Mutating an antibody Fv against an archaeal sulfur carrier protein

The target is the sulfur carrier subunit of an archaeal molybdopterin synthase: MKITVKFFSEHRKVIGKEKIEMNISRDTKISDVLNILTEEYPELDKLRRSTLVSLNHEYTEMNKILKENDELAFFPPVGGG

The starting binder is an antibody Fv: VH: DVQLKQSGSSLVQPSQSLSVTCTVSGFSLTKYGVHWVRQSPGKGLEWLGVIRSDGTTSYNAAFISRLSITKDNSKSQVFFKMNSLQARDTAIYYCARGNFGDDFGKLMDYWGQGTSVTVSS VL: DIQVTQTPSSLSASLGGKVTITCKTSQDIDDELAWYQHKPGKGPRLLIHYTEILLPGIPSRFSGSGSGRDYSFSISNLEPEDIATYYCLQFNSPPTFGGGTKLEIK

The two are predicted to dock like this:
């Protein structure tokens, strides 16, 4: 199933893109997506403790299970540049 | 929970100084910065400056020559002082918590009640 | 300093309607824009940050979009509680507020 992942601020700098599309399996959690991305972009590990997430423009938790066409965003707490 | 309480309203004579104390609760000044913003007739909201968790400050360039922000972490108090007030400085002055973390804190999530300042001319 | 031009300065709309407010910045701010609601007698309330992300407790009838130098904020299904002045704030550099938009509901 397909999802969109957006990035803001420091997360955007590490990824080098504003957004990506990912194909994920059923029952994938947001935390699983972050782990997959950290394997490809190891510098994300430095941001892990300062990573917030939104699902479809609203704050959510890392343990949420994703659905087809969900839109994630990963970003730091506001105030960093 | 999170609260910022400001000292009361002031009537200030021209060329005098304004002092406002912001007392915070529900968070630590060692973890969050505190911003100052004013709302004046005709200009709306203006950012004045910030004191960060580490005690460093940044000020709006238009106010830097007459603005001082200090704090006492143990008393949970932030002190705002602005010198040489004139009629154009009549405004409501707010303190506000910088958003999460020990970051630079450029957004303000919790605000004080405001301190109304009138400069007689 | 980054200059922010907010339009319109005021607007009037009907209950249940939709309004849109825009902010233009003097340089690219990499989506680091926020929207505040300000009512008399209270401190401003943060609604949206990073252009489009709603803060906890903010209804989904509030929305934001934009990129680069051009940003928009919309309220759909207007309610009486939405009577306020709305401000954008860029936070890419030392913060700069837009001039504000006074919303009236007729």
């Amino acid at each position: 199933m397909k999802i969109t992942v957006k990035f803001f601020s420091e997360h955007r700098k590490v990824i080098g893109k504003e957004k990506i599309e990912m194909n994920i399996s059923r029952d994938t959690k947001i935390s699983d997506v972050l782990n997959i991305l950290t394997e490809e972009y190891p510098e994300l590990d430095k941001l892990r403790r300062s990573t917030l997430v939104s699902l479809n423009h609203e704050y959510t938790e890392m343990n949420k299970i994703l659905k087809e066409n969900d839109e994630l965003a990963f970003f730091p707490p506001v105030g960093g540049g | 929970d999170v609260q910022l309480k400001q000292s009361g309203s002031s009537l200030v004579q021209p060329s005098q100084s304004l002092s406002v104390t912001c007392t915070v609760s529900g968070f630590s000044l060692t973890k969050y910065g505190v911003h100052w913003v004013r709302q004046s007739p005709g200009k709306g909201l203006e950012w004045l400056g910030v004191i960060r968790s580490d005690g460093t400050t940044s000020y709006n360039a238009a106010f830097i020559s007459r603005l001082s922000i200090t704090k006492d972490n143990s008393k949970s108090q932030v002190f705002f002082k602005m010198n040489s007030l004139q009629a154009r400085d009549t405004a409501i002055y707010y303190c506000a918590r910088g958003n999460f973390g020990d970051d630079f804190g450029k957004l303000m999530d919790y605000w004080g009640q405001g301190t109304s300042v009138t400069v007689s001319s | 300093d980054i200059q922010v031009t907010q339009t319109p300065s005021s607007l009037s709309a009907s209950l249940g309607g939709k309004v849109t407010i825009t902010c233009k910045t003097s340089q690219d701010i990499d989506d680091e824009l926020a929207w505040y609601q300000h009512k008399p007698g209270k401190g401003p309330r943060l609604l949206i940050h990073y252009t489009e992300i709603l803060l906890p407790g903010i209804p989904s009838r509030f929305s934001g979009s934009g990129s680069g130098r051009d940003y928009s904020f919309s309220i759909s299904n207007l309610e009486p509680e939405d009577i306020a002045t709305y401000y954008c704030l860029q936070f890419n550099s030392p913060p700069t507020f837009g001039g504000g938009t006074k919303l009236e509901i007729k």

Binder residues carry VH or VL, and all others belong to the target. Numbering runs sequentially along each chain. Every structure and outcome here comes from computation, with nothing measured.

The site is a hydrophobic patch formed by Phe8, Tyr59, Phe75 and Val78, bordered by polar and charged residues. VL His49 and CDR-L2 cover the patch, CDR-L1 pairs with Arg12, and CDR-H3 reaches Val78.

1. Problem: Is the variant with VH D103E and VL D31P a better binder than the starting design? Solution: No, it is predicted to be far poorer. VH Asp103 has no stable contact, but VL Asp31 rests against Phe8 and forms a salt bridge with Arg12. Proline removes that charge and constrains the backbone, which may explain why the variant cannot be placed reliably on the target.

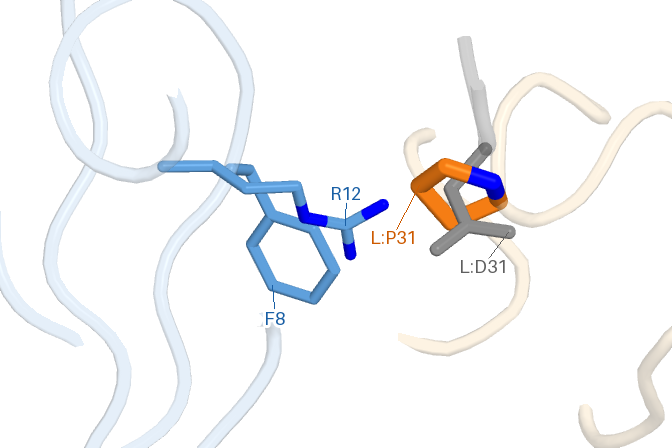
VL D31P is shown near Phe8 and Arg12, with the old side chain gray, the new one orange and target residues blue. Each close-up shows one of several predicted models, with close polar atoms joined by dashes; the description keeps to bonds found in a majority of the models.

2. Problem: How do VH F100N and VL P56F compare with the best design so far? Solution: They are expected to underperform it. VH Asn100 gains contact with Pro77 and a backbone hydrogen bond to Gly80, while VL Phe56 meets Tyr59 as the proline does. However, VL His49 loses Phe75, so peripheral gains may come at the expense of central packing.

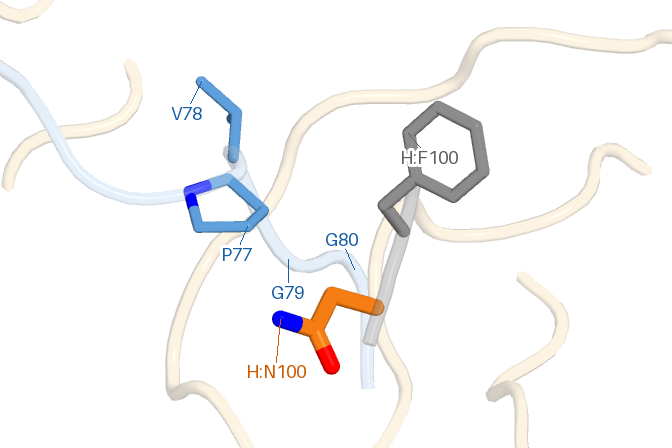
VH F100N is shown with target Pro77, Val78, Gly79 and Gly80.

3. Problem: Suppose VH F100D and VL D30G are introduced. What happens to binding? Solution: It is predicted to weaken. VL Gly30 gives up the salt bridge to Arg12, and VH Asp100 only grazes Gly79. Either a looser CDR-L1 or the new charge in CDR-H3 could be responsible.

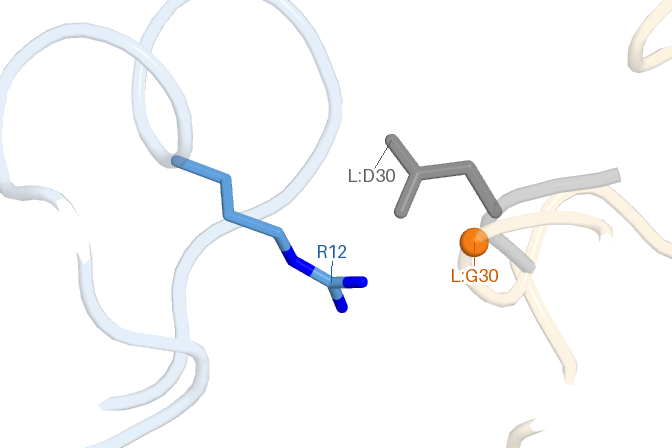
VL D30G is shown with target Arg12.

4. Problem: With VH G98E and VL D30E, is the binder better, worse or equivalent? Solution: About equivalent, by prediction. VH position 98 has no lasting contact either way. The longer VL Glu30 merely brushes Arg12, while VH Phe100 gains Pro77. The lost salt bridge is apparently dispensable, or offset by that packing.

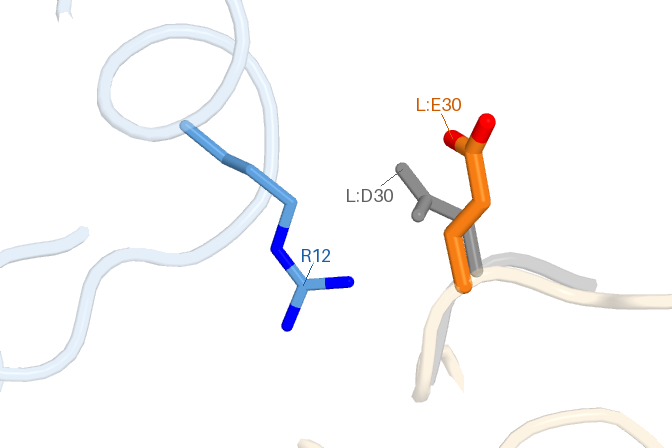
VL D30E is shown with target Arg12.

5. Problem: Is binding worse or better with VH N99L and VH L107V? Solution: Far worse in the prediction, with no dependable bound arrangement. Originally VH Leu107 lies against Val78, which VH Asn99 just skims. The shorter valine may fail to reach it, though the two mutations cannot be separated.

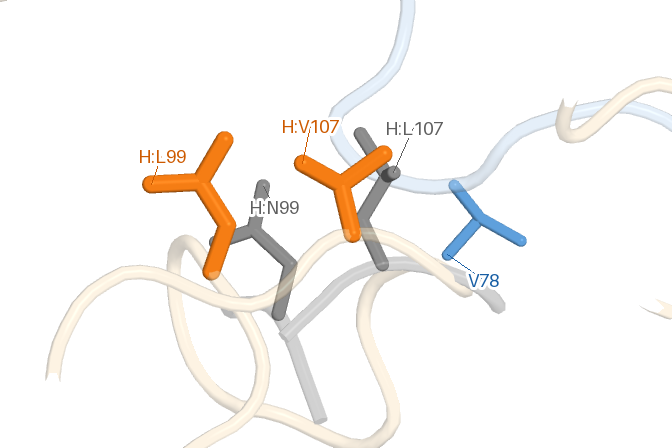
VH N99L and VH L107V are shown with target Val78.

6. Problem: Weaker or stronger: the binder with VH D103M and VH L107K? Solution: Much weaker, as computed, and its placement is uncertain. Of the replaced residues, only VH Leu107 steadily touches the target. Lysine would put a charge beside hydrophobic Val78, a plausible cost.

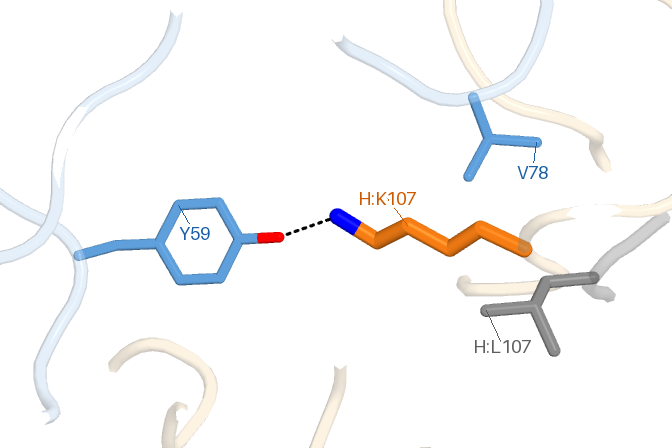
VH L107K is shown with target Tyr59 and Val78.

7. Problem: Do VH F104Y, VH G105F, VL I53T and VL L54F make a better binder? Solution: No, a far poorer one is predicted, with no credible complex. Neither original VH residue holds the target, whereas VL Ile53 nestles among target Phe8, Ser54, Tyr59 and Phe75, and VL Leu54 bonds backbone to backbone with His57. Small, polar threonine probably suits that hydrophobic hollow badly, although any of the mutations could contribute.

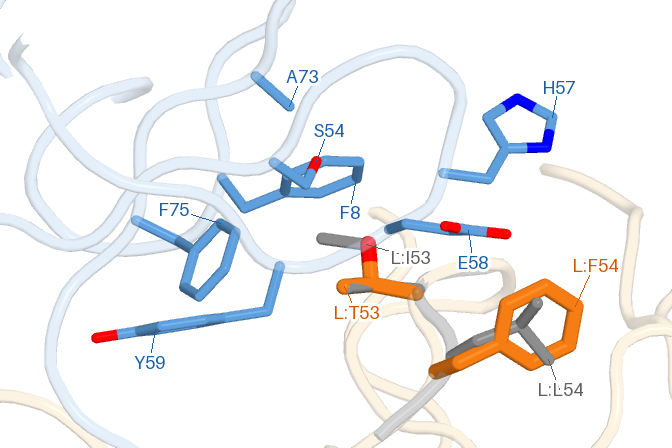
VL I53T and VL L54F are shown with target Phe8, His57, Tyr59 and Phe75.

8. Problem: How does the variant with VH D103Y, VH F104L, VL D30N and VL F91T fare? Solution: It is expected to underperform. VH Tyr103 gains packing against Glu10, Leu47 and Pro76, VH Leu104 grazes Gly79, and VL position 91 stays uninvolved. VL Asn30 trades the Arg12 salt bridge for a hydrogen bond and packing, while the bond between VL Glu52 and His57 now involves backbone. These mixed changes do not clearly explain the decline.

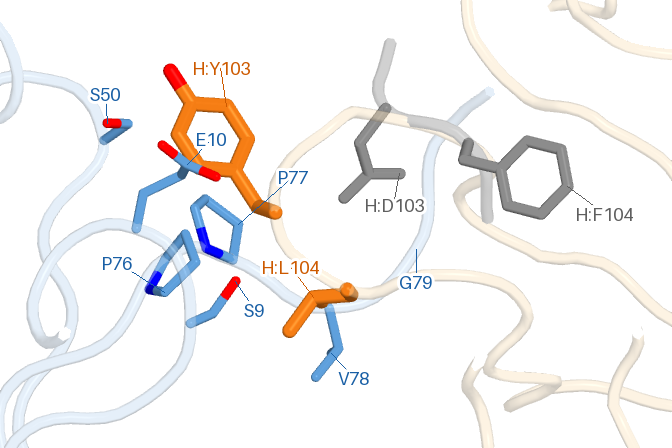
VH D103Y and VH F104L are shown near target Glu10, Pro76 and Gly79, with the old binder superimposed on the new pose.

9. Problem: What happens to binding if VL Y50H and VL E52W are introduced? Solution: It is predicted to weaken greatly, leaving no trustworthy pose. VL Tyr50 spans Phe8, Ser9, Phe75 and Val78, while VL Glu52 pairs with Lys6 and hydrogen-bonds to His57. Histidine may cover too little of the patch, and tryptophan may crowd its edge.

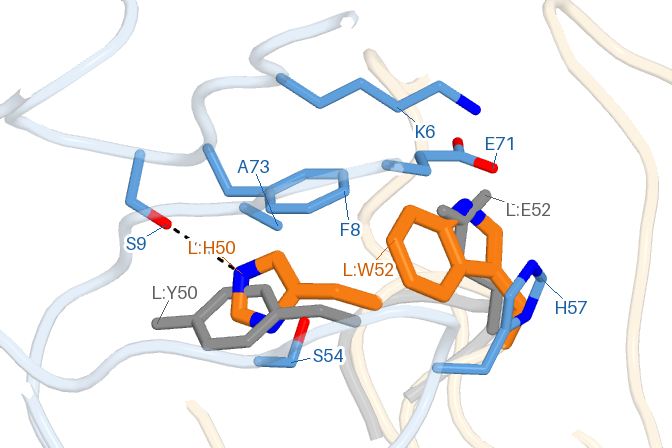
VL Y50H and VL E52W are shown with target Lys6, Phe8, Ser9 and His57.

10. Problem: VL I53L with VL L54Y: better, worse or equivalent? Solution: A worse binder, as modelled. VL Tyr54 keeps the backbone bond and adds packing against His57 and Glu58. VL Leu53 retains Phe8 and Phe75 but exchanges target Ser54 and Tyr59 for Ala73, and VL His49 also loses Tyr59. This suggests that isoleucine's branching helps keep Tyr59 engaged.

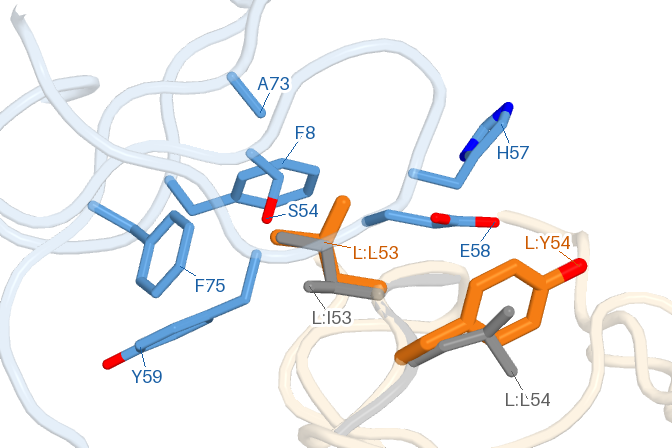
VL I53L and VL L54Y are shown with target Phe8, His57, Glu58, Tyr59 and Phe75.

11. Problem: Is binding worse or better with VH F100L, VH G105Q, VL D31W and VL Y50V? Solution: Far worse, by prediction, with no settled placement. The original VH residues lack stable contacts, so suspicion falls on VL. Tryptophan cannot reproduce the salt bridge from VL Asp31 to Arg12, and valine offers Phe8 and Phe75 much less surface than VL Tyr50.

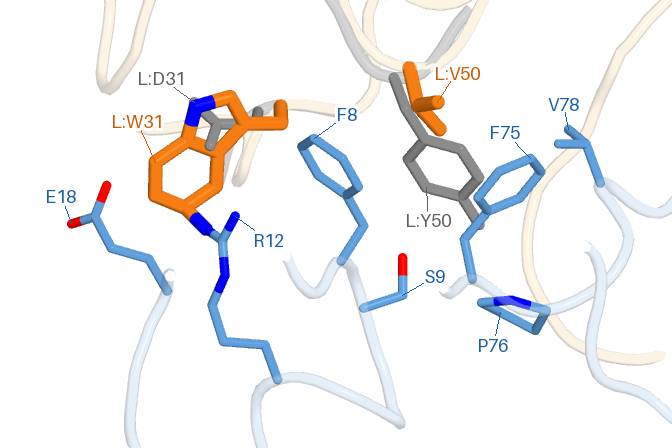
VL D31W and VL Y50V are shown with target Phe8, Arg12, Phe75 and Val78.

12. Problem: Weaker or stronger: the binder with VL E52I and VL L54R? Solution: Stronger, as predicted, and both mutations are carried forward. VL Ile52 keeps the packing against Phe8 and His57. It gives up the Lys6 salt bridge and His57 hydrogen bond, but also removes a negative charge near Glu71. VL Arg54 preserves the backbone bond to His57 and adds a salt bridge to Glu58. Both mutations plausibly suit this acidic edge, though neither is tested alone.

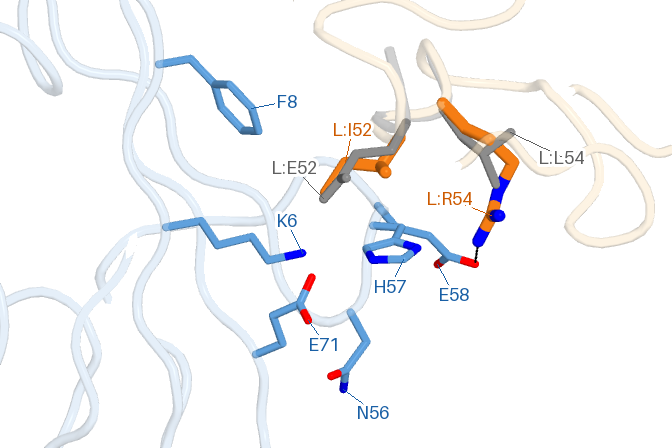
VL E52I and VL L54R are shown with target Lys6, Phe8, His57, Glu58 and Glu71.

13. Problem: Is the variant with VH D109N and VL I52V better than the best design so far? Solution: No, it is predicted to bind more poorly. VH position 109 has no lasting contact in either model. VL Val52, one carbon smaller than isoleucine, keeps His57 but loses Phe8, which may account for the decline.

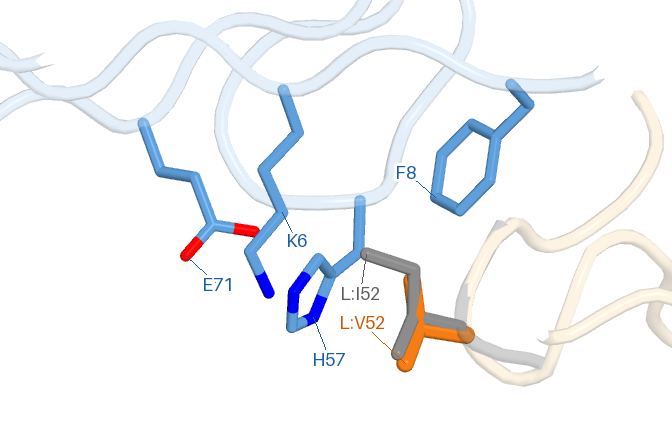
VL I52V is shown with target Lys6, Phe8, His57 and Glu71.

14. Problem: How do VL D31Y and VL I53W affect the binder? Solution: It is expected to underperform by a wide margin, and no convincing complex emerges. Tyrosine removes the charge that pairs with Arg12, and tryptophan is probably too large for the space VL Ile53 fills between Phe8, Tyr59 and Phe75.

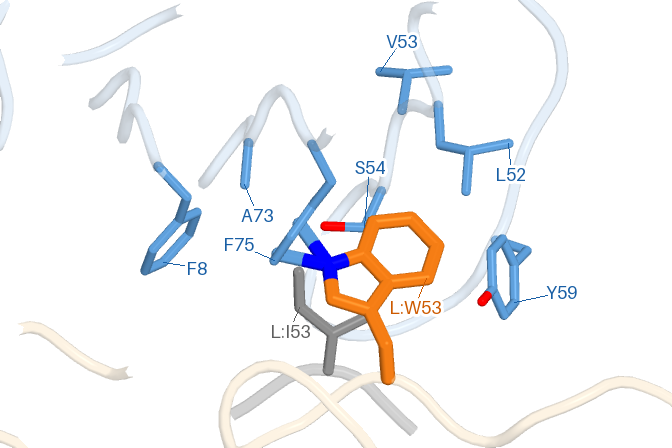
VL I53W is shown with target Phe8, Ser54, Tyr59 and Phe75.

15. Problem: Suppose the binder receives VL D31G and VL R54K. What happens? Solution: Predicted binding weakens sharply. VL Gly31 scarcely reaches Phe8 or Arg12. VL Lys54 keeps the backbone bond to His57 and touches Glu58 without forming a salt bridge. Losing both ion pairs is the likely cause, and here a conserved positive charge does not conserve the interaction.

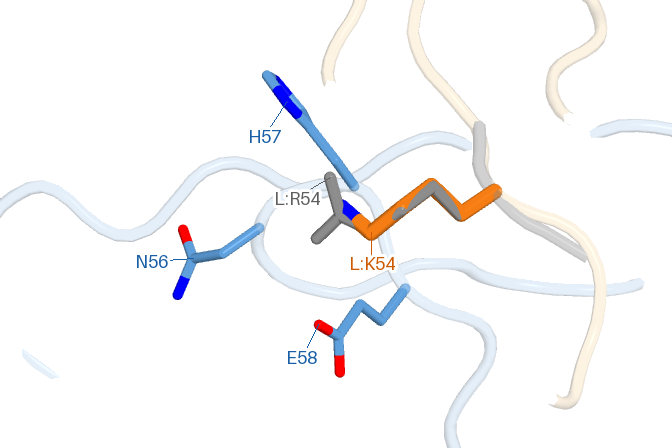
VL R54K is shown with target Asn56, His57 and Glu58.

16. Problem: VH S53T, VH F104G, VH G105S and VL D30E: better, worse or equivalent? Solution: A better binder is predicted, and all these mutations are carried forward. None of the VH positions holds the target before or after. VL Glu30 keeps a backbone hydrogen bond that VL Asp30 by now makes with Arg12, but loses the salt bridge and packing, and VL Asp31 also loses its Arg12 packing. Unlike the aspartate, VL Glu30 avoids Glu18. Reduced repulsion or a reshaped CDR-H3 might help, but the contacts leave the cause open.

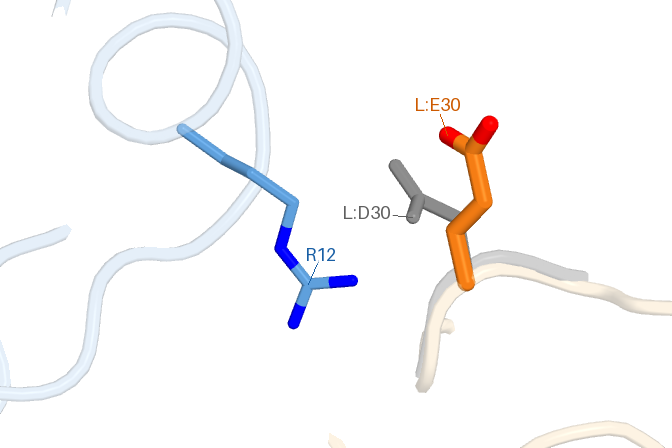
VL D30E is shown beside target Arg12.

17. Problem: Is binding worse or better with VH L107R and VH D109N? Solution: Far worse, as computed. In the best design so far, VH Leu107 and VH Asp109 both lie against Val78, and neither replacement maintains a target contact. Charged arginine is probably a poor partner for that valine, though asparagine may share the blame.

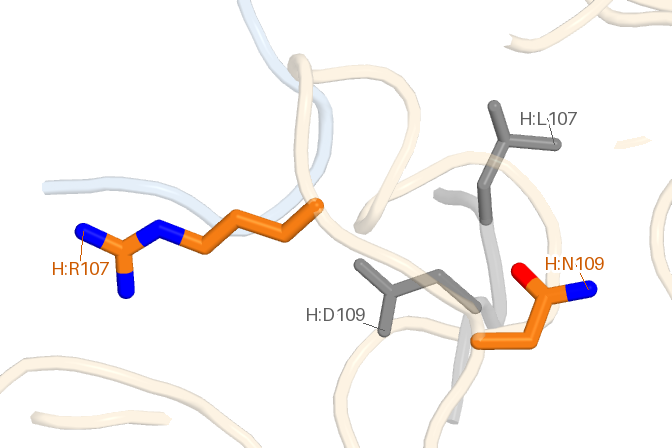
VH L107R and VH D109N are shown with the old binder superimposed on the new pose.

The best design overall is variant 16, carrying VH S53T, F104G and G105S with VL D30E, E52I and L54R. It is predicted to bind far better than the start, with moderate confidence in the modelled interface.

Its sequence is: VH: DVQLKQSGSSLVQPSQSLSVTCTVSGFSLTKYGVHWVRQSPGKGLEWLGVIRTDGTTSYNAAFISRLSITKDNSKSQVFFKMNSLQARDTAIYYCARGNFGDDGSKLMDYWGQGTSVTVSS VL: DIQVTQTPSSLSASLGGKVTITCKTSQDIEDELAWYQHKPGKGPRLLIHYTIIRLPGIPSRFSGSGSGRDYSFSISNLEPEDIATYYCLQFNSPPTFGGGTKLEIK

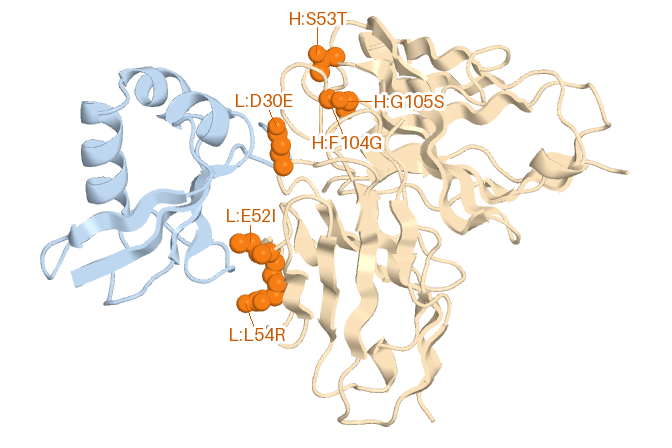
The final complex is shown with the target pale blue, the binder pale orange and side chains that differ from the start as orange spheres.

What does this target want from a binder? The predictions favor closely fitted packing over Phe8, Tyr59 and Phe75, supplied by VL His49, aromatic VL Tyr50, and isoleucines at VL positions 52 and 53. They also favor hydrophobic VH Leu107 against Val78. Around that core they favor complementary charges, with VL Asp31 facing Arg12 and VL Arg54 facing Glu58 while its backbone bonds to His57. VL position 30 accepts glutamate even without a salt bridge.

Because mutations always come in groups, the warnings are inferences. The predictions disfavor replacing VL Asp31, shrinking VL Tyr50 or VL Ile52, reshaping VL Ile53, and shortening or charging VH Leu107. Extra contacts at the rim appear to be poor compensation for disturbing the central fit.